How does a protein grip a surface where greasy side chains are interspersed with charges and amides? It has to cover the nonpolar patches while giving each polar group it buries a partner to replace water. Here the surface belongs to a bacterial universal stress protein, and the binder is a nanobody. All structures and outcomes below are computed predictions, and none comes from an experiment.

The target: MRNKDILWPTDFSDTAANALRYAIEMANLYHVGLRILHVVDQPIGDENYQLLIITPEELAQTMEKAAAEKMHELLAKLNSPLKIETVIRRGDAVEEILAEAESADVGMIVIASHGRSGLAHFLSTNVAEAVANKARCPVLVVK

The starting nanobody: QVQLQESGGGLVQAGGSLRLSCAASGNPFDLDDMGWYRQAPGKEREFVAAIFFLGTTRYADSVKGRFTISRDNAKNTVYLQMNSLKPEDTAVYYCASGLYPYWGQGTQVTVSS

Here is the predicted structure of the unmutated complex.
């Protein structure tokens, strides 16, 4: 774990933010950096783009720019002695979270879980469960 | 609206001690992570100490072993106990929240040789 950052994936929701306090504390406890990841999960080739005046690549670039702006806003809200790095990836959330954890050789993933019946989601619960099941590093799931 | 108010600053001889307090009013969520920063005249503001949600503490190398951060959640107050003070500790000390960075107005600490 020494010299290995804590990875916090976020969709910028309040639920994801519940995990942030634990990620910050773990990074400070172990004297490591915090790596903040957002995955833009709108795939290239979406057929709906043909009803718009922009291409799938232009749409993806617009979404990445919006994500970068939200990331800068998030960083501006933090008072922290940590080294913080931000990453935006394009693709499937589970695949890109695992890829970032491996490529950056992170020491731990701290990820939120939504166990909500009202949302029936599946997506939030599935992402955290799949990451916990497949990651090669420790995963802290915050409920 | 969160408001942070520092107190306890003043003039002290080198080797002496001071205890700073930071009283918070408003949203209790902003007390989860709290910290102290300082700024000497003509210098950039620097990190001093922080206390986190689960009780972890962090200190700048320059104050480690001399300063202790603590808090009293019942009073919504964070403390900085400063021992073995040195002239280079002279600065305005600010408390701040870790998220939605609210800042206090600052309290002057002056350490004479």
């Amino acid at each position: 774990m020494r010299n290995k950052d804590i990875l916090w994936p976020t969709d910028f929701s309040d639920t994801a933010a519940n995990a942030l306090r634990y990620a910050i504390e773990m990074a400070n406890l172990y004297h490591v950096g915090l790596r903040i990841l957002h995955v833009v999960d709108q795939p290239i080739g979406d057929e709906n783009y043909q009803l718009l005046i922009i291409t799938p690549e232009e749409l993806a670039q617009t979404m990445e720019k919006a994500a970068a702006e939200k990331m800068h806003e998030l960083l501006a809200k933090l008072n922290s002695p940590l080294k913080i790095e931000t990453v935006i990836r394009r693709g499937d959330a589970v695949e890109e979270i695992l890829a970032e954890a491996e490529s950056a050789d992170v020491g731990m993933i701290v990820i939120a879980s939504h166990g909500r019946s009202g949302l029936a989601h599946f997506l939030s619960t599935n992402v955290a469960e799949a990451v916990a099941n497949k990651a090669r590093c420790p995963v802290l799931v915050v409920k | 609206q969160v408001q942070l108010q520092e107190s306890g600053g003043g003039l002290v001889q080198a080797g002496g001690s001071l205890r700073l307090s930071c009283a918070a009013s408003g949203n209790p969520f902003d007390l989860d992570d709290m910290g102290w920063y300082r700024q000497a005249p003509g210098k950039e503001r620097e990190f001093v100490a922080a206390i986190f949600f689960l009780g972890t503490t962090r200190y700048a190398d320059s104050v480690k072993g001399r300063f202790t951060i603590s808090r009293d959640n019942a009073k919504n107050t964070v403390y900085l106990q400063m021992n073995s003070l040195k002239p280079e500790d002279t600065a305005v000390y600010y408390c701040a929240s870790g998220l939605y960075p609210y800042w206090g107005q600052g309290t002057q600490v002056t350490v004479s040789s």

Numbering runs sequentially along each chain, without an antibody scheme. The site comprises a target helix bearing R21, Y22, I24, E25, N28 and L29, and a stretch from K77 into a loop containing N79 and P81. The nanobody's CDR1 and CDR2 face the helix, while CDR3 and part of the framework meet the second stretch. Every swap is in the nanobody, and each candidate is built from, and compared with, the best design so far.

We begin with R to N at position 58, in CDR2. The candidate comes out behind in the prediction. Arginine hydrogen-bonds to target N28 and lies against it, whereas asparagine keeps the bond but rests against target P81. Losing the long side chain's cover over N28 may be the cost.

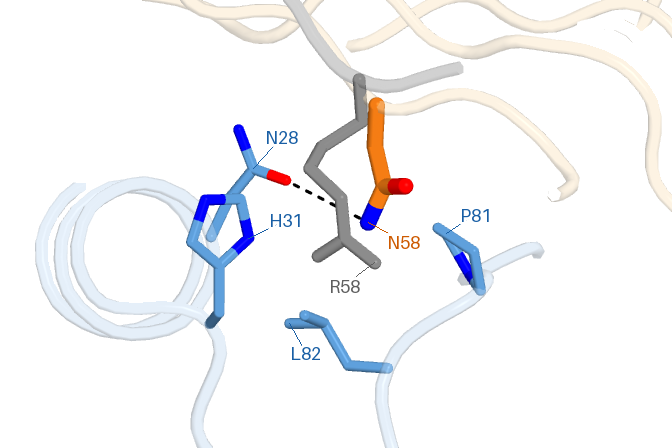
R to N at position 58 near target N28, H31, P81 and L82, with the old side chain gray, the new one orange and the target blue. Throughout, dashed lines are the polar contacts of just the one model drawn; the text goes by what most predictions agree on, which may be fewer bonds.

Next, T to K at position 56 is paired with L to A at position 99, in CDR3. This falls far behind, with no reliable placement on the target. T56 hydrogen-bonds to target E25 and nestles against it and L29, while L99 only grazes target K77 and L78. Lysine may be too long here despite its complementary charge, but either swap could be responsible.

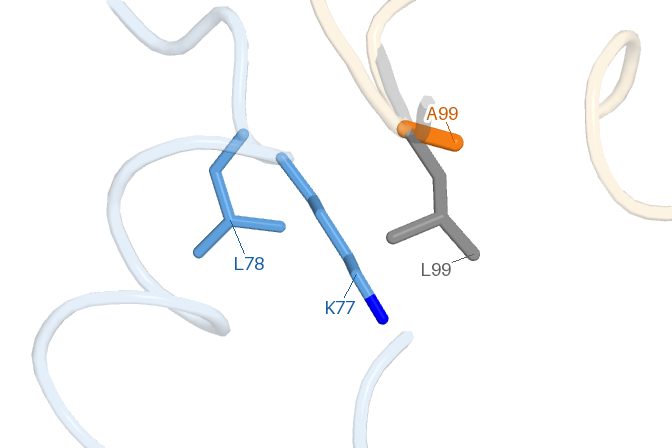
L to A at position 99, overlaid on the earlier pose, near target K77 and L78.

Combining R to Y at position 58 with P to L at position 101 also lands far behind. The binding mode becomes uncertain. R58 had bonded to target N28, and P101 had leaned on target K77. A bulky ring might fit poorly, or CDR3 might miss proline's rigidity.

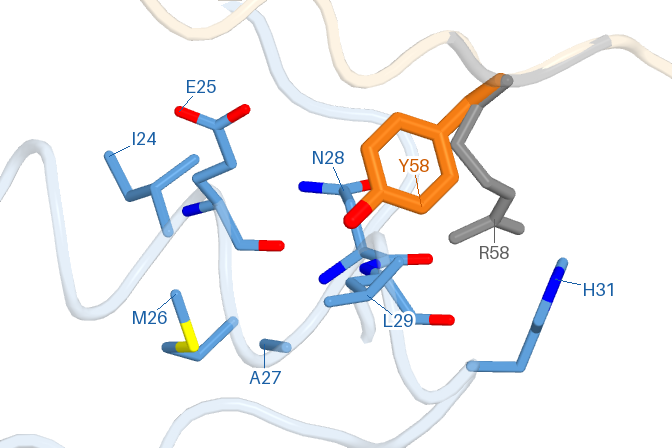
R to Y at position 58, overlaid on the earlier pose, beside the target helix around N28.

F to K at position 52, on its own, puts the candidate far behind. The phenylalanine ring lies across target I24, E25 and N28, and with lysine the model cannot settle on a complex. A broad nonpolar face seems to matter more here than a positive charge near E25.

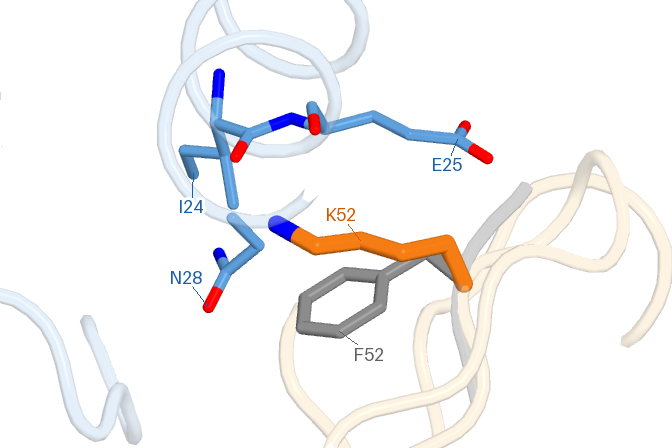
F to K at position 52, overlaid on the earlier pose, with target I24, E25 and N28.

With L to N at position 54, the prediction drops far behind, and no dependable pose remains. Leucine touches target Y22 and E25, and its backbone hydrogen-bonds to E25. Asparagine could offer the same backbone bond, so the likelier loss is nonpolar contact or loop shape.

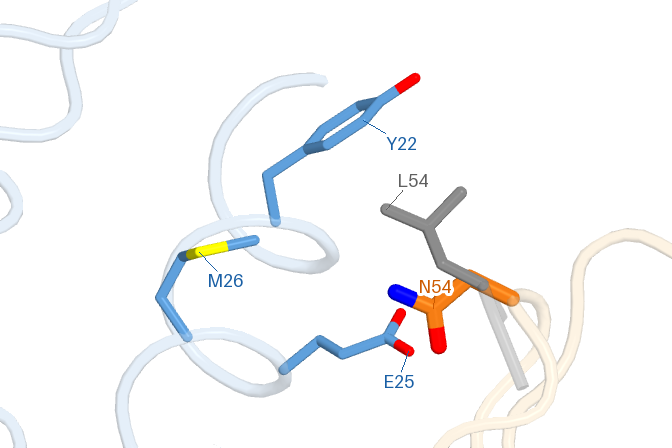
L to N at position 54, overlaid on the earlier pose, near target Y22, E25 and M26.

Now take D to N at position 32, in CDR1, with F to I at position 53. The pair comes out far behind, its docking unresolved. D32 forms a salt bridge with target R21, while F53 rests on target R21 and Y22 and bonds to E25 through its backbone. Arginine's flat, charged tip suits both carboxylates and aromatic rings, and this candidate removes both kinds of partner.

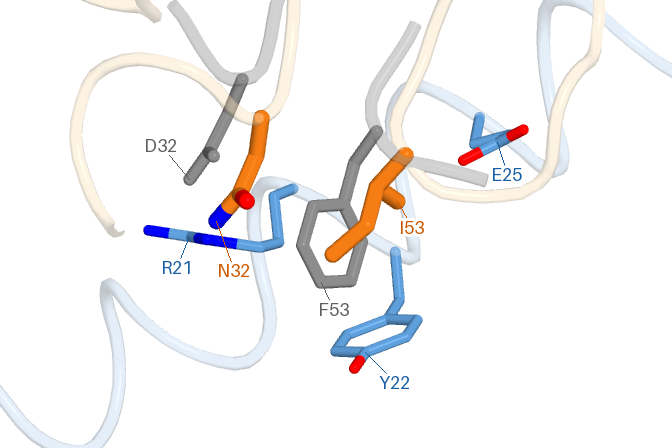
D to N at position 32 and F to I at position 53, with target R21, Y22 and E25.

Changing T to D at position 56 leaves the candidate far behind. Threonine's hydroxyl can donate a hydrogen bond to target E25. Aspartate cannot, and it brings a negative charge toward that glutamate, which plausibly explains why no convincing complex emerges.

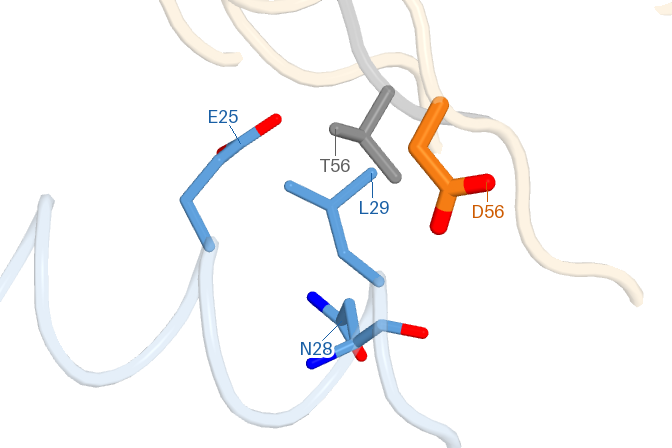
T to D at position 56, with target E25, N28 and L29.

F to K at position 52 returns, now with L to P at position 99. Again the result is far behind, without a trustworthy pose. Replacing the ring over target I24, E25 and N28 with lysine already does this much alone, so we learn little about proline at the lightly engaged position 99.

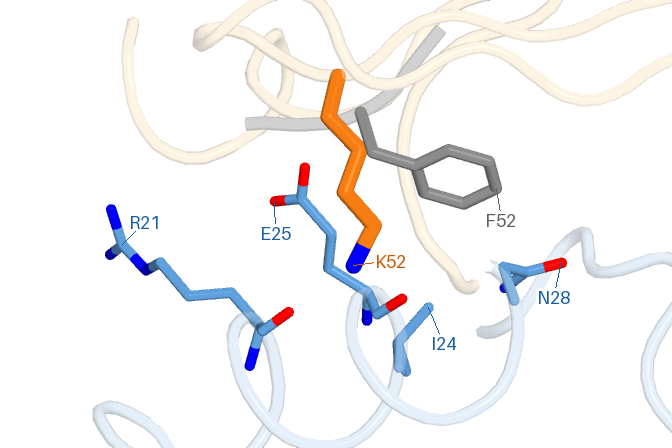
F to K at position 52, overlaid on the earlier pose, near target R21, I24, E25 and N28.

The next candidate joins F to I at position 52 with F to P at position 53, and it trails far behind. The model cannot place it securely. Both rings covering the target helix are gone, and proline lacks the backbone NH that could donate to target E25. Whether isoleucine alone would serve remains open.

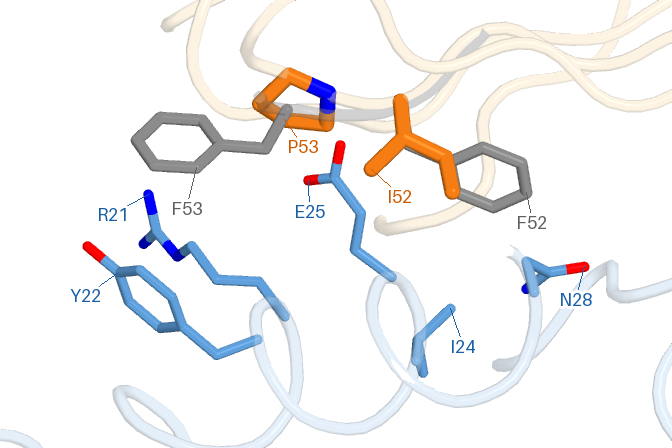
F to I at position 52 and F to P at position 53, overlaid on the earlier pose, along the target helix from R21 to N28.

D to T at position 33, together with L to I at position 99, comes out far behind. D33 merely brushes target I24, as L99 does target K77 and L78. Such faint contacts do not explain why the predicted complex loses its definition.

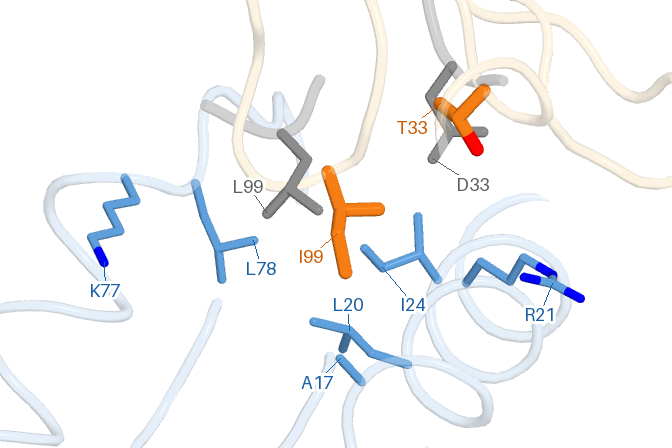
D to T at position 33 and L to I at position 99, near target R21, I24, K77 and L78.

T to S at position 56 comes out ahead in the prediction and becomes the best design so far. Serine keeps the backbone and side-chain hydrogen bonds to target E25 and the contact with L29, and adds a bond to target N28. Elsewhere, the binder's L99 settles against target L78. Dropping the methyl group may free the hydroxyl to reach both polar partners.

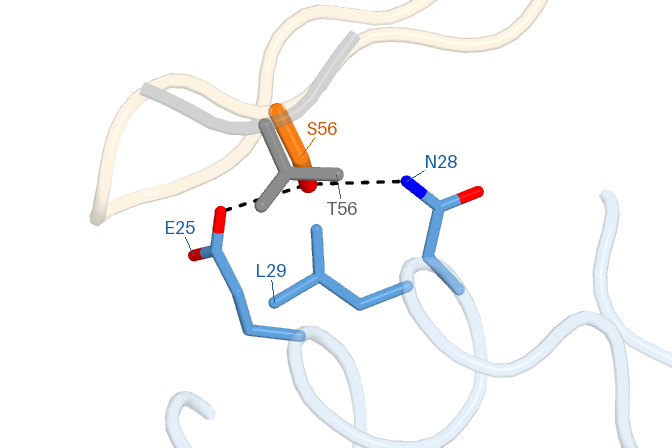
T to S at position 56, with target E25, N28 and L29.

On this serine background, F to N at position 52 falls far behind. The ring now touches target I24, N28 and P81, and a small amide in its place yields no credible pose. As with lysine, a polar side chain seems unable to stand in for that nonpolar surface.

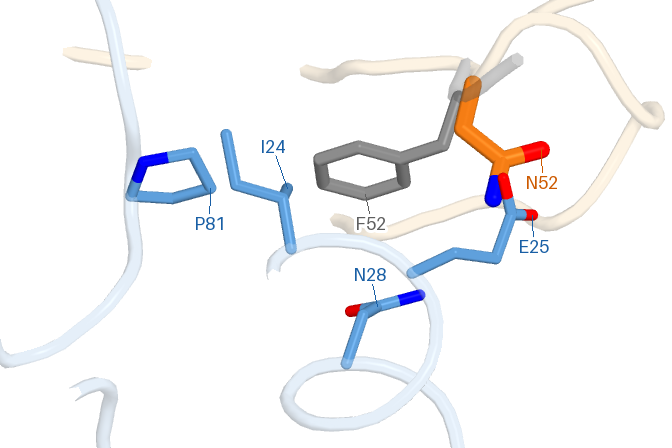
F to N at position 52, overlaid on the earlier pose, with target I24, E25, N28 and P81.

Pairing D to T at position 33 with G to T at position 98 gives a candidate far behind the best design so far. T33 removes a negative charge near target E25 and only skims I24. Glycine's backbone-to-backbone bond with target N79 gives way to threonine touching N79 and bonding to its backbone. The binder's Y37 gains a bond to that backbone too, its L99 moves from target L78 to R21, and its Y100 lets go of target K77. These mixed changes do not clearly explain so large a drop.

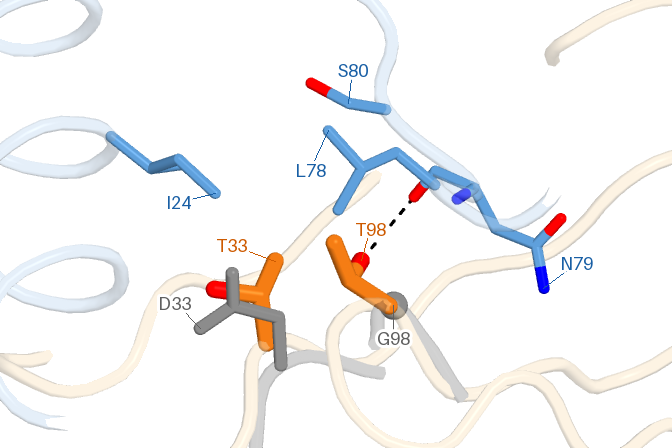
D to T at position 33 and G to T at position 98, with target I24, L78, N79 and S80.

R to N at position 58 is now combined with G to I at position 98. This candidate moves ahead and becomes the best design so far. N58 keeps the hydrogen bond to target N28 but gives up arginine's packing against N28 and P81. I98 retains the backbone-to-backbone bond with target N79 and adds side-chain contact with N79 and S80. The binder's Y37, L99 and Y100 shift much as in the previous candidate, with Y100 now bonding to N79.

Since N58 alone came out behind, it is tempting to credit isoleucine's added surface. But that comparison had threonine at position 56, and I98 is never tried alone, so the gain belongs to the pair.

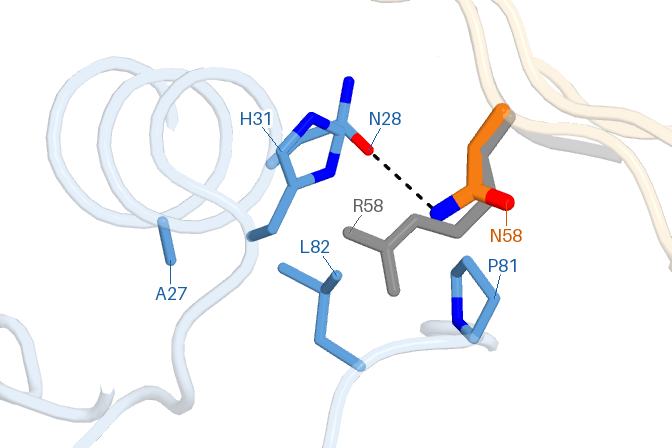
R to N at position 58, near target A27, N28, H31, P81 and L82.

With D to R at position 32 and F to R at position 52, the candidate comes out far behind, lacking any assured binding mode. The salt bridge to target R21 is replaced by a potential repulsion, and the ring over target I24, E25 and N28 by another charge. Either could be enough.

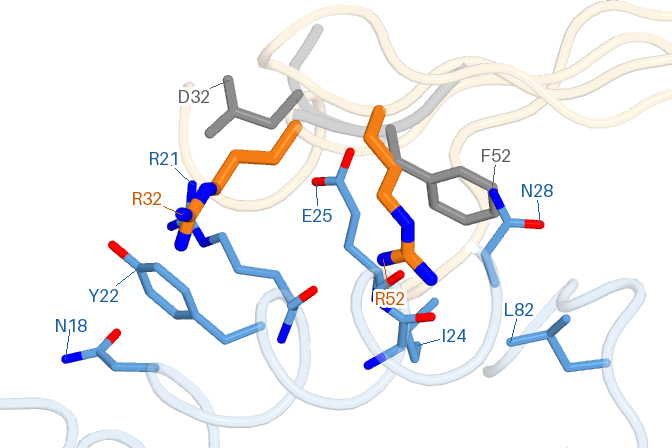
D to R at position 32 and F to R at position 52, overlaid on the earlier pose, near target R21, I24, E25 and N28.

F to K at position 29, in CDR1, comes out about level and is not kept. F29 touched target R21 in the starting design, but by now neither phenylalanine nor lysine holds a steady contact there. The binder's D32 lies closer against R21, with no apparent benefit.

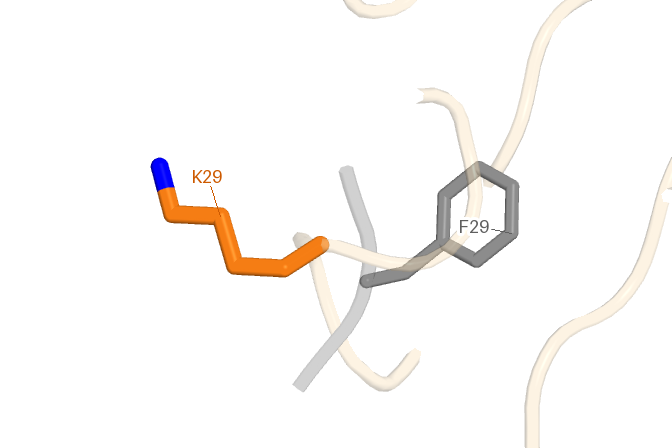
F to K at position 29, with no target residue close enough to be drawn.

The best design overall carries T to S at position 56, R to N at position 58 and G to I at position 98. It comes out far ahead of the start in the prediction, with a confidently modelled interface.

Its sequence: QVQLQESGGGLVQAGGSLRLSCAASGNPFDLDDMGWYRQAPGKEREFVAAIFFLGSTNYADSVKGRFTISRDNAKNTVYLQMNSLKPEDTAVYYCASILYPYWGQGTQVTVSS

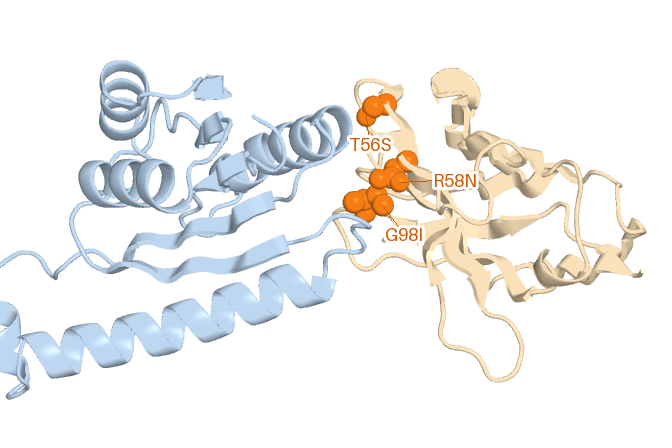
The final complex, with the target pale blue, the nanobody pale orange and the changed side chains as orange spheres.

What does this target want? Along its helix, the predictions favor nonpolar cover from the binder's F52 and L54, with CDR2 backbone bonds converging on target E25. They favor a small hydroxyl at binder position 56, reaching target E25 and N28, with a further bond to N28 from position 58. The acid at position 32 and the ring at position 53 look worth keeping for target R21, though neither is changed alone.

At the target loop, the favored design surrounds N79 with CDR3 backbone bonds and the side chains of Y37, I98 and W103, while its F47 covers target P81. I98 is supported only alongside N58. The predictions argue against polar replacements at binder positions 52 and 54 and an acid at 56. Both candidates with threonine at 33 also fall far behind, though each carries a second swap, while position 29 tolerates lysine without gaining from it.